Target, a DUF5776 domain-containing protein from Listeria monocytogenes: TLLAKLKAGKPHTPASKNTYYTENPGKIKTLVQCDLYNSVDFTASHKTGGTYPSGTIFTIAGMAKTKGGTPRLKTKSGYFLTANKKFVKKI

Starting binder, a nanobody (VHH): QVQLVESGGGLVQAGGSLRLSCAASGSISHIDSMGWYRQAPGKQRELVAAIDEDGPIGYADSVKGRFTLSRDNAKNTVYLQMNSLKPEDTAVYYCNVDYYGNYWGQGTQVTVSS

Predicted starting complex, target first:
């Protein structure tokens, strides 16, 4: 199913650059509520870094990727945040 | 090429509920991300709710606790359940999908009267 393919970390195409930041954006502001994870794999068991409301500013220390190539943001605290442009905006 | 059709909008009294649907046409095997946006007259379009490829969901603070985003993979359809509607929720609601490109629906009007 679509959900199963998403969980498998399916390789991304040019559409992923429209969906995700692929280079370190420096600082971002959350556009919606966002969670922080202790892994690039955003499962419930890895959701350990807290939940933050929209408008929260994070400084991004670097980029990471899932096994399937999905970009992730590494915050200064070492937790991972979504790189999805629907969720976060470079400031 | 993907086409998106929003439905479920209409006129509702404050405190009421509506369920928006966004159906994707065509053969779709993978969607990177989906979201609902809204635009009220004289305002900029704003994100209401979004879902990432591996399932995380985020909501705008103004709708958190009242709106619920869900997905039916068998129907290639995403839903926005809107409860406890307020006049300030009045807007045109747009579905947006990332799938080998960025696609927008035509919009569906939601009007909440006091």
């Amino acid at each position: 199913t679509l959900l199963a393919k998403l969980k498998a970390g399916k390789p991304h195409t040019p559409a992923s650059k429209n969906t995700y930041y692929t280079e370190n954006p420096g600082k971002i502001k959350t556009l919606v509520q966002c969670d922080l994870y202790n892994s690039v794999d955003f499962t419930a068991s890895h959701k350990t870094g807290g939940t933050y409301p929209s408008g929260t500013i994070f400084t991004i220390a670097g980029m990471a990727k899932t096994k399937g190539g999905t970009p992730r943001l590494k915050t200064k605290s070492g937790y991972f945040l979504t790189a999805n442009k629907k969720f976060v905006k470079k400031i | 090429q993907v086409q998106l059709v929003e439905s479920g909008g209409g006129l509702v009294q404050a405190g009421g509920s509506l369920r928006l649907s966004c159906a994707a046409s065509g053969s779709i095997s993978h969607i990177d991300s989906m979201g609902w946006y809204r635009q009220a007259p004289g305002k900029q379009r704003e994100l209401v709710a979004a879902i990432d490829e591996d399932g995380p969901i985020g909501y705008a603070d103004s709708v958190k606790g009242r709106f619920t985003l869900s997905r039916d993979n068998a129907k290639n359809t995403v839903y926005l359940q809107m409860n406890s509607l307020k006049p300030e929720d009045t807007a045109v609601y747009y579905c947006n999908v990332d799938y080998y490109g960025n696609y927008w629906g035509q919009g569906t009007q939601v009007t909440v009267s006091s």

All structures and effects on binding were predicted computationally, and none was tested by experiment. Residues are numbered sequentially along each chain, not by an antibody scheme.

The starting nanobody engaged a site made largely of loops. Its CDR3 met target Lys86 through a hydrogen bond from Asn96 and a salt bridge from Asp98. In CDR2, Asp52 hydrogen-bonded to target Tyr20 and Asn84 and paired with Arg72, while binder Ala50 lay against target Lys86 and Phe87, and binder Pro56 against target Phe42. CDR1 reached target Lys10, His12, Thr19 and Asn84, and the framework met target Val32, Gln33 and Ser54. All mutations below were made in the binder.

## Variant 1: Gly101Ser

Gly101Ser, in CDR3, left predicted binding essentially unchanged. Glycine had no persistent partner, and serine only grazed target Ala15. Elsewhere, binder Asp32 gained packing and a backbone hydrogen bond with target Tyr20, while binder His30 came away from target Lys10, changes that may have offset each other. The starting design remained the running best.

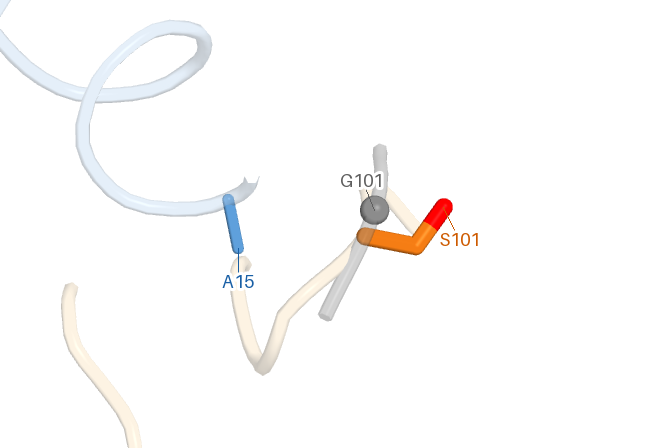
Gly101Ser beside target Ala15, with the old side chain in gray, the new one in orange and target residues in blue. Throughout, dashed lines are the polar contacts of just the one model drawn; the text follows the consensus of the predictions, so the two can differ.

## Variant 2: Tyr99Ser and Tyr100Glu

The CDR3 pair Tyr99Ser and Tyr100Glu outperformed the starting design in silico and became the running best. Position 99 went from no lasting contact to a marginal one with target Ala15, which position 100 brushed both before and after. Binder His30 lost its packing against target Lys10. These contacts did not explain the gain. Added negative charge may have suited the lysine-rich target, but neither mutation was tested alone.

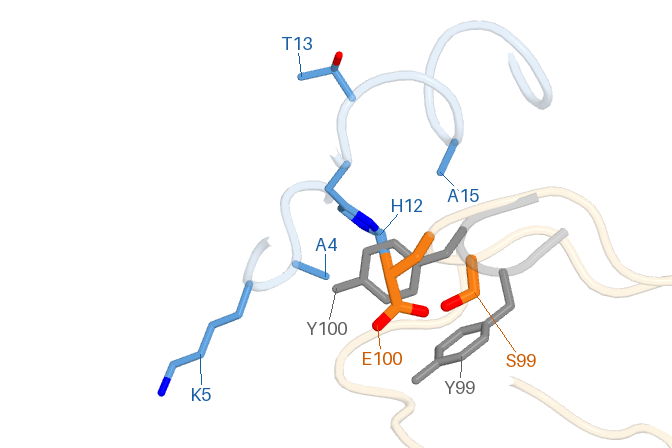
Tyr99Ser and Tyr100Glu with target Ala4, Lys5, His12, Thr13 and Ala15.

## Variant 3: Ser29Asp

Ser29Asp, in CDR1, was expected to leave affinity about the same. Where serine had no regular partner, aspartate formed a salt bridge with target Lys10. The binder also shifted, and its Glu53 gained hydrogen bonds to target Tyr20 and Thr70. Polar groups must shed water to pair, which may have cancelled the benefit of these contacts. The mutation was not retained.

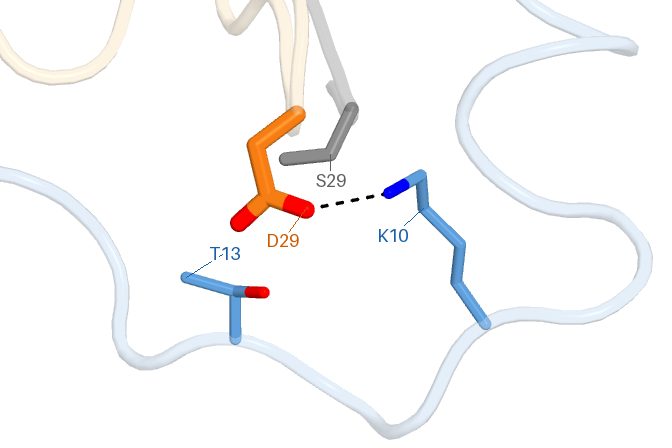
Ser29Asp with target Lys10 and Thr13, the old binder superimposed on the new pose.

## Variant 4: Asp32Met and Ser33Lys

With Asp32Met and Ser33Lys in CDR1, predicted binding was far weaker, and both were discarded. Binder Asp32 had rested against target Thr19 and Tyr20, and binder Ser33 had hydrogen-bonded to target Asn84. The variant could not be placed reliably on the target. A lysine near target Lys86 could have been repelled, although the loss of Asp32 may have mattered as much.

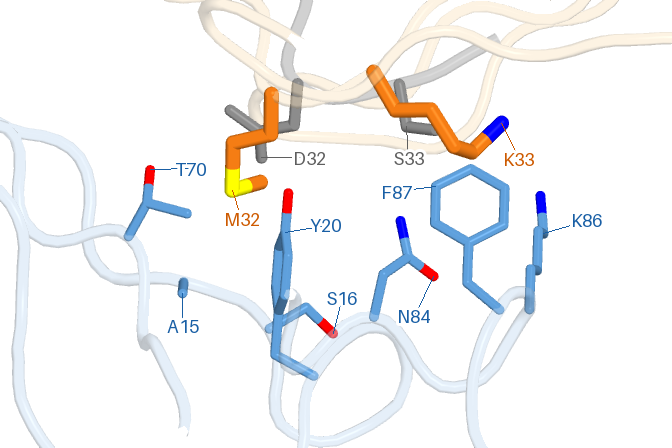
Asp32Met and Ser33Lys with target residues including Tyr20, Asn84, Lys86 and Phe87.

## Variant 5: Asp98Ser

Asp98Ser, in CDR3, was expected to enhance affinity and was carried forward. Aspartate had packed against and hydrogen-bonded to target Thr19 while forming a salt bridge with Lys86. Serine gave up that bridge and hydrogen-bonded to target Asn18 and Thr19. The binder shifted and engaged the start of the target chain: its Ile28 backbone bonded to Lys5, its Ile31 met Leu2 and its Glu53 met Leu6. The smaller side chain plausibly allowed a fit worth more than the ion pair.

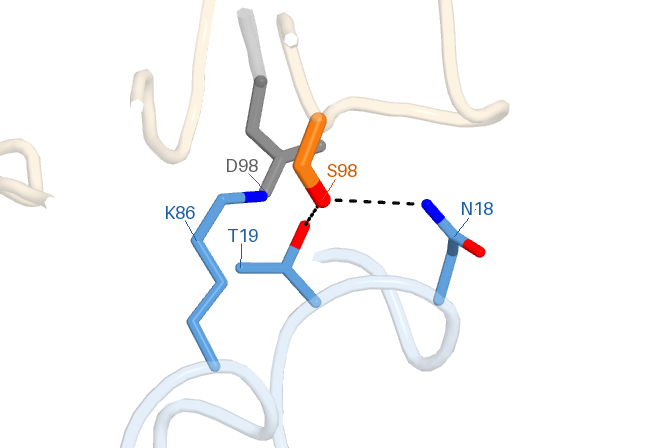
Asp98Ser with target Asn18, Thr19 and Lys86.

## Variant 6: Ser33Asp

Predicted binding was stronger with Ser33Asp, and this CDR1 mutation joined the running best. Aspartate kept the hydrogen bond that serine had made to target Asn84, and added packing and a salt bridge with target Lys86. Giving that lysine a carboxylate partner again, now from another loop, probably accounted for the gain. It apparently outweighed the loss of contacts from binder Ile28, Ala50 and Glu53 to target Lys5, Lys86 and Leu6, respectively.

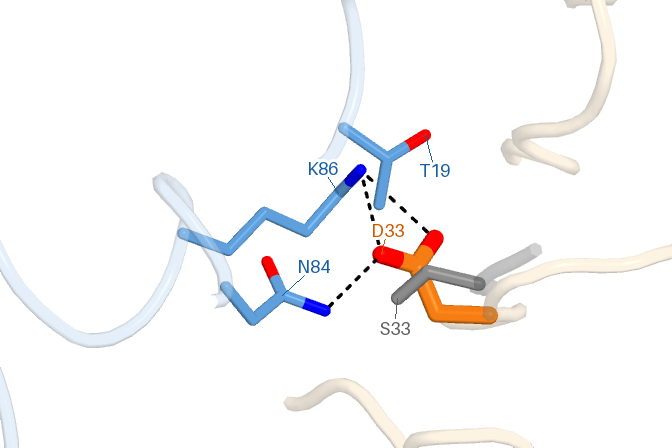
Ser33Asp with target Thr19, Asn84 and Lys86.

## Variant 7: Tyr59Asp

Tyr59Asp, in CDR2, underperformed the running best by a wide margin in silico and was dropped. Tyrosine had only skimmed target Val32, yet the aspartate variant yielded no dependable binding geometry. So slight a contact could not explain the loss. The aromatic ring may instead have supported the nanobody's own structure around CDR2.

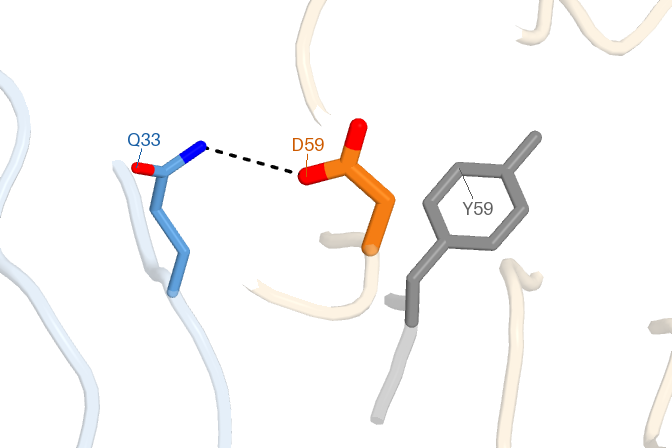
Tyr59Asp with target Gln33.

## Variant 8: Gly58Phe

Gly58Phe, also in CDR2, was expected to reduce affinity. Glycine had made glancing contact with target Val32 and Phe87, whereas phenylalanine pressed against both, as well as Cys34 and Thr82. The binder moved, bringing its Leu47 against target Phe87 and its Asp52 into a salt bridge with target Arg72. Despite these additions, the bulky ring may have pushed the interface out of a better arrangement. Gly58 was kept.

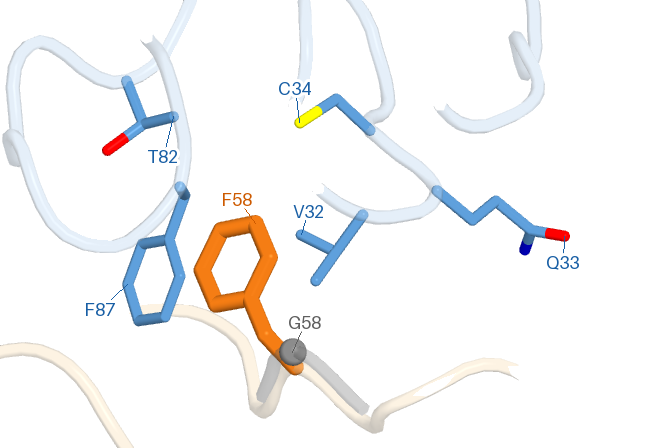
Gly58Phe with target Val32, Gln33, Cys34, Thr82 and Phe87.

## Variant 9: Asp52Lys

The CDR2 charge reversal Asp52Lys made predicted binding much weaker and was rejected. Aspartate had hydrogen-bonded to target Tyr20 and Asn84 and lain against the Tyr20 ring. The variant bound in a different orientation, with the lysine against target Tyr52, Thr56 and Phe58. A long, positive side chain unable to accept hydrogen bonds was probably incompatible with the original site near target Arg72.

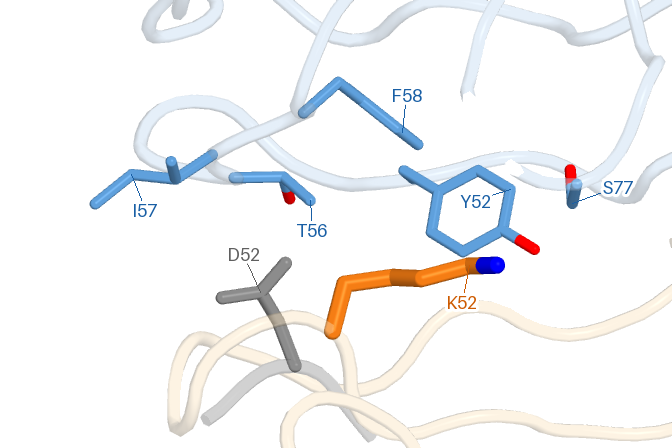
Asp52Lys with target Tyr52, Thr56, Ile57, Phe58 and Ser77, the old binder superimposed on the new pose.

## Variant 10: Asp52Asn

Asp52Asn was expected to reduce affinity sharply, leaving the running best unchanged. In place of the complex in which aspartate bonded to target Tyr20 and Asn84, no well-defined arrangement emerged. Asparagine is nearly the same size, but it is neutral and replaces an acceptor oxygen with a donor group. This suggested that the site depended on the carboxylate itself.

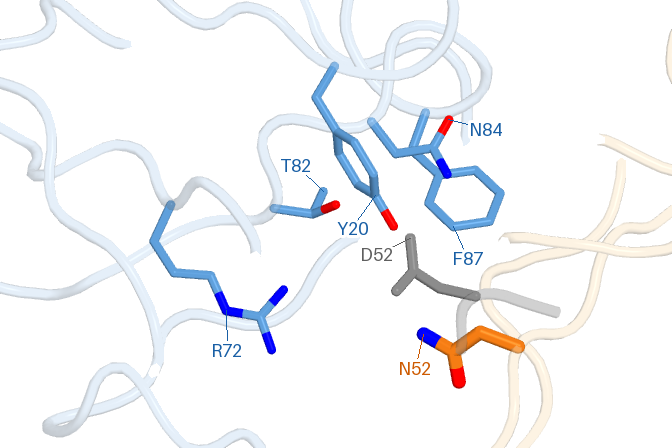
Asp52Asn with target Tyr20, Arg72, Thr82, Asn84 and Phe87, the variant superimposed on the earlier design's pose.

## Variant 11: Gly26Leu, Ile28Lys and Gly58Ser

Together, Gly26Leu and Ile28Lys in CDR1 and Gly58Ser in CDR2 greatly underperformed in silico, and none was kept. Position 26 stayed unengaged, position 28 lost its packing against target Leu2, and binder Ser58 settled against target Phe87, which glycine had only brushed. The shifted binder gained some packing elsewhere, but lost the hydrogen bond from its Asp52 to target Asn84 and the salt bridge from its Asp54 to target Arg72. Disturbance of these polar CDR2 contacts was a plausible cause, though it could not be assigned to one mutation.

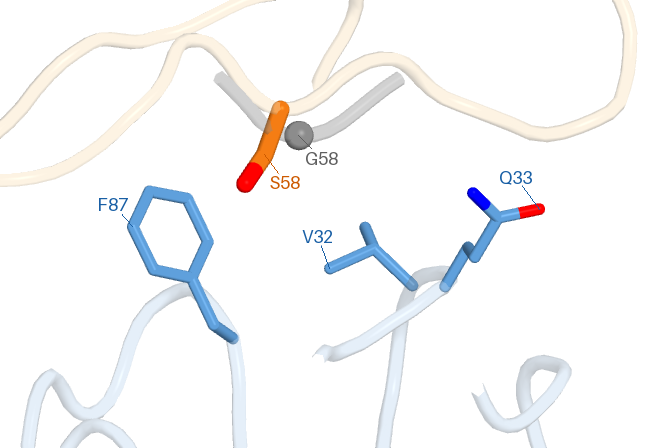
Gly58Ser with target Val32, Gln33 and Phe87.

## Variant 12: Asp52Gly, Ser99Thr and Glu100Tyr

Predicted binding was far weaker for Asp52Gly with Ser99Thr and Glu100Tyr, so the running best stood. Binder Ser99 had lightly touched target Ser16 and Thr19, and binder Glu100 had done the same at target Pro14 and Ser16. The new complex was too uncertain for contacts to be assigned. Removal of the Asp52 carboxylate from target Tyr20 and Asn84 was the likeliest cause, given the single mutations there, but the CDR3 changes may have contributed.

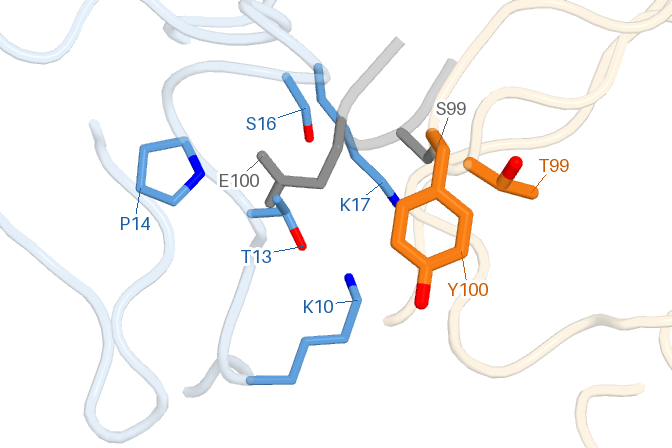
Ser99Thr and Glu100Tyr with target Lys10, Thr13, Pro14, Ser16 and Lys17.

## Variant 13: Gly26Ser, Ile28Leu and Glu53Met

The combination of Gly26Ser and Ile28Leu in CDR1 with Glu53Met in CDR2 outperformed the running best in silico and replaced it. None of the new residues held a stable contact, although Ile28 had lain against target Leu2 and Glu53 had hydrogen-bonded to target Thr70. Instead, the binder shifted, and its Asp54 gained a hydrogen bond to target Thr66, packing against Thr70 and a backbone hydrogen bond with Arg72. The benefit therefore seemed indirect, perhaps through better seating of CDR2, and no individual mutation could be credited.

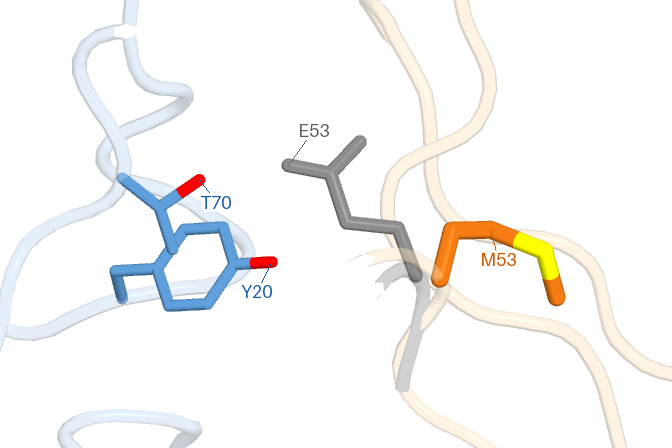
Glu53Met with target Tyr20 and Thr70.

## Variant 14: Asp33Gln

Asp33Gln, in CDR1, weakened predicted binding and was not adopted. Glutamine preserved the hydrogen bond to target Asn84 and the packing against Lys86, but could not form the salt bridge. Target Lys86 also exchanged a hydrogen bond with binder Ser98 for one with binder Tyr37. Since aspartate had now surpassed both serine and glutamine, negative charge appeared to be its advantage here.

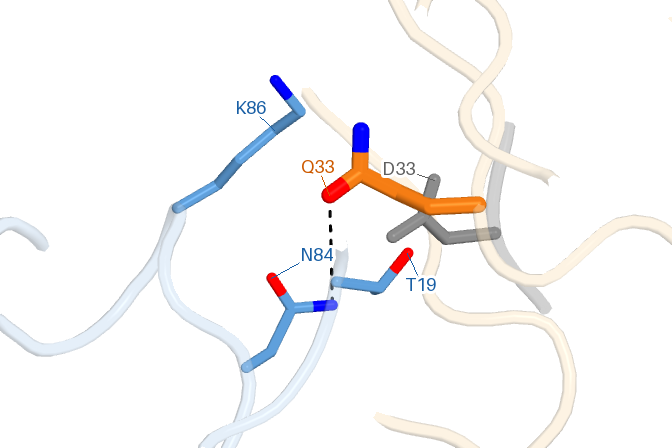
Asp33Gln with target Thr19, Asn84 and Lys86.

## Variant 15: Asp54Ser and Ile57Val

The CDR2 mutations Asp54Ser and Ile57Val roughly matched the running best in silico and were not carried forward. Serine lost the aspartate's contacts with target Thr66 and Thr70, but kept the backbone hydrogen bond with Arg72 and bonded further to that residue. Valine, like isoleucine, scarcely reached target Phe87. The binder shifted, and its Pro56 left target Thr82. Position 54 thus seemed able to trade one set of polar contacts for another.

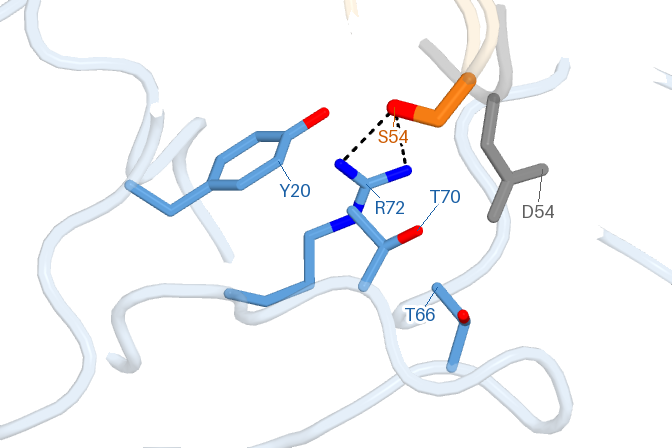
Asp54Ser with target Tyr20, Thr66, Thr70 and Arg72.

## Variant 16: Asp32Tyr, Asp52Gln and Pro56His

Asp32Tyr, Asp52Gln and Pro56His were jointly expected to reduce affinity greatly and were set aside. In CDR1, Asp32 had engaged target Thr19 and Tyr20. In CDR2, Asp52 had bonded to target Tyr20 and Asn84, and Pro56 had nestled among target Phe42, Thr82 and Phe87. With larger residues at all these positions, no credible binding mode was found. Losing the Asp52 carboxylate may have been sufficient, so the cost of the other mutations remained unresolved.

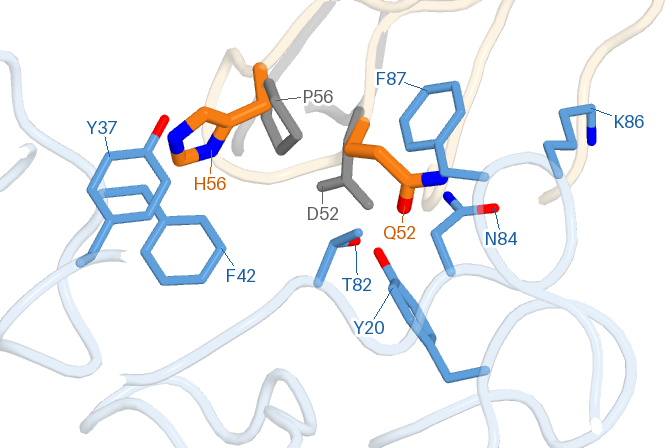
Asp52Gln and Pro56His with target residues including Tyr20, Phe42, Thr82, Asn84 and Phe87, the variant superimposed on the earlier design's pose.

## Variant 17: Asp52Asn, Gly58Leu and Tyr59Phe

Combining Asp52Asn, Gly58Leu and Tyr59Phe in CDR2 gave much weaker predicted binding, and the variant was discarded. Asn52 lacked the aspartate's hydrogen bonds and sat only loosely by target Tyr20, Asn84 and Phe87. Leu58 packed against target Val32 and Phe87 more fully than glycine had, while Phe59 grazed Val32 much as tyrosine had. As the binder shifted, its Pro56 lost contact with target Thr82 and Phe87. Added hydrophobic contact apparently could not make up for the lost polar anchor, and bulk at position 58 may have added to the penalty.

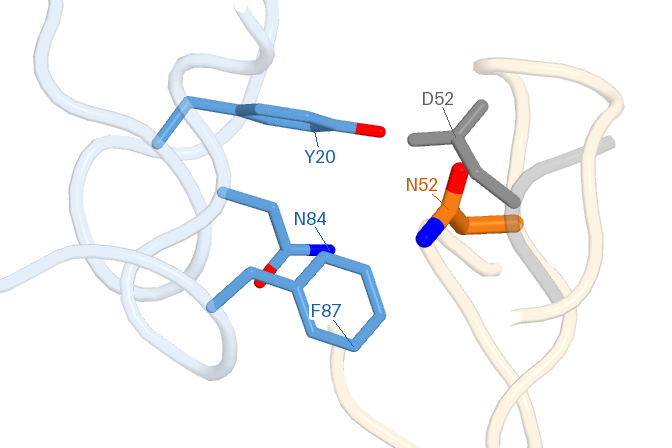
Asp52Asn with target Tyr20, Asn84 and Phe87.

## Final design and target preferences

The best design overall was variant 13: QVQLVESGGGLVQAGGSLRLSCAASSSLSHIDDMGWYRQAPGKQRELVAAIDMDGPIGYADSVKGRFTLSRDNAKNTVYLQMNSLKPEDTAVYYCNVSSEGNYWGQGTQVTVSS

It carried Gly26Ser, Ile28Leu, Ser33Asp, Glu53Met, Asp98Ser, Tyr99Ser and Tyr100Glu. Its predicted binding was far stronger than that of the starting nanobody, and its interface was modelled with confidence.

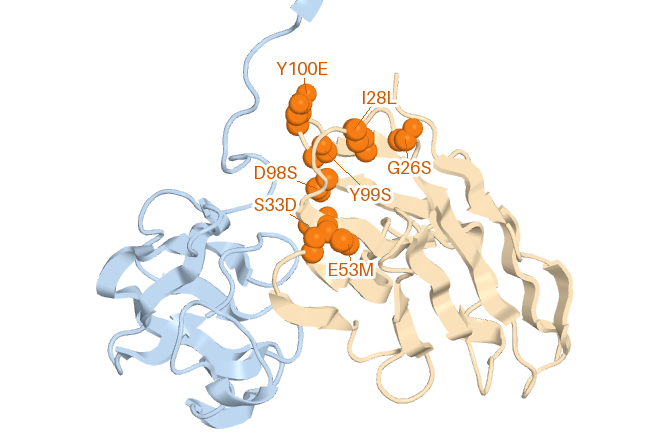
The final complex, with the target in pale blue, the binder in pale orange and side chains that differ from the start as orange spheres.

The predictions favored aspartate at binder position 52, bonded to target Tyr20 and Asn84, and at position 33, engaging target Asn84 and Lys86. Serine was preferred to aspartate at binder position 98, where it ultimately joined Asn96 in hydrogen bonding to target Lys86. Around this core, the best design kept Asp32 against target Thr19 and Tyr20, compact Ala50 and Pro56 against the aromatic patch around target Phe87, and framework Asp61 and Lys64 bonded to target Ser54 and Gln33, although none of these binder positions was tested alone. A short polar residue, aspartate or serine, appeared adequate at binder position 54.

The predictions disfavored replacing binder Asp52, even with asparagine, neutralizing Asp33, enlarging Gly58 or exchanging Tyr59 for aspartate. Extra packing or a peripheral salt bridge did not in itself improve computed binding. The favored binder placed carboxylates precisely around target Tyr20, Asn84 and Lys86, with small residues at positions 58 and 98 that probably let its loops settle onto the site.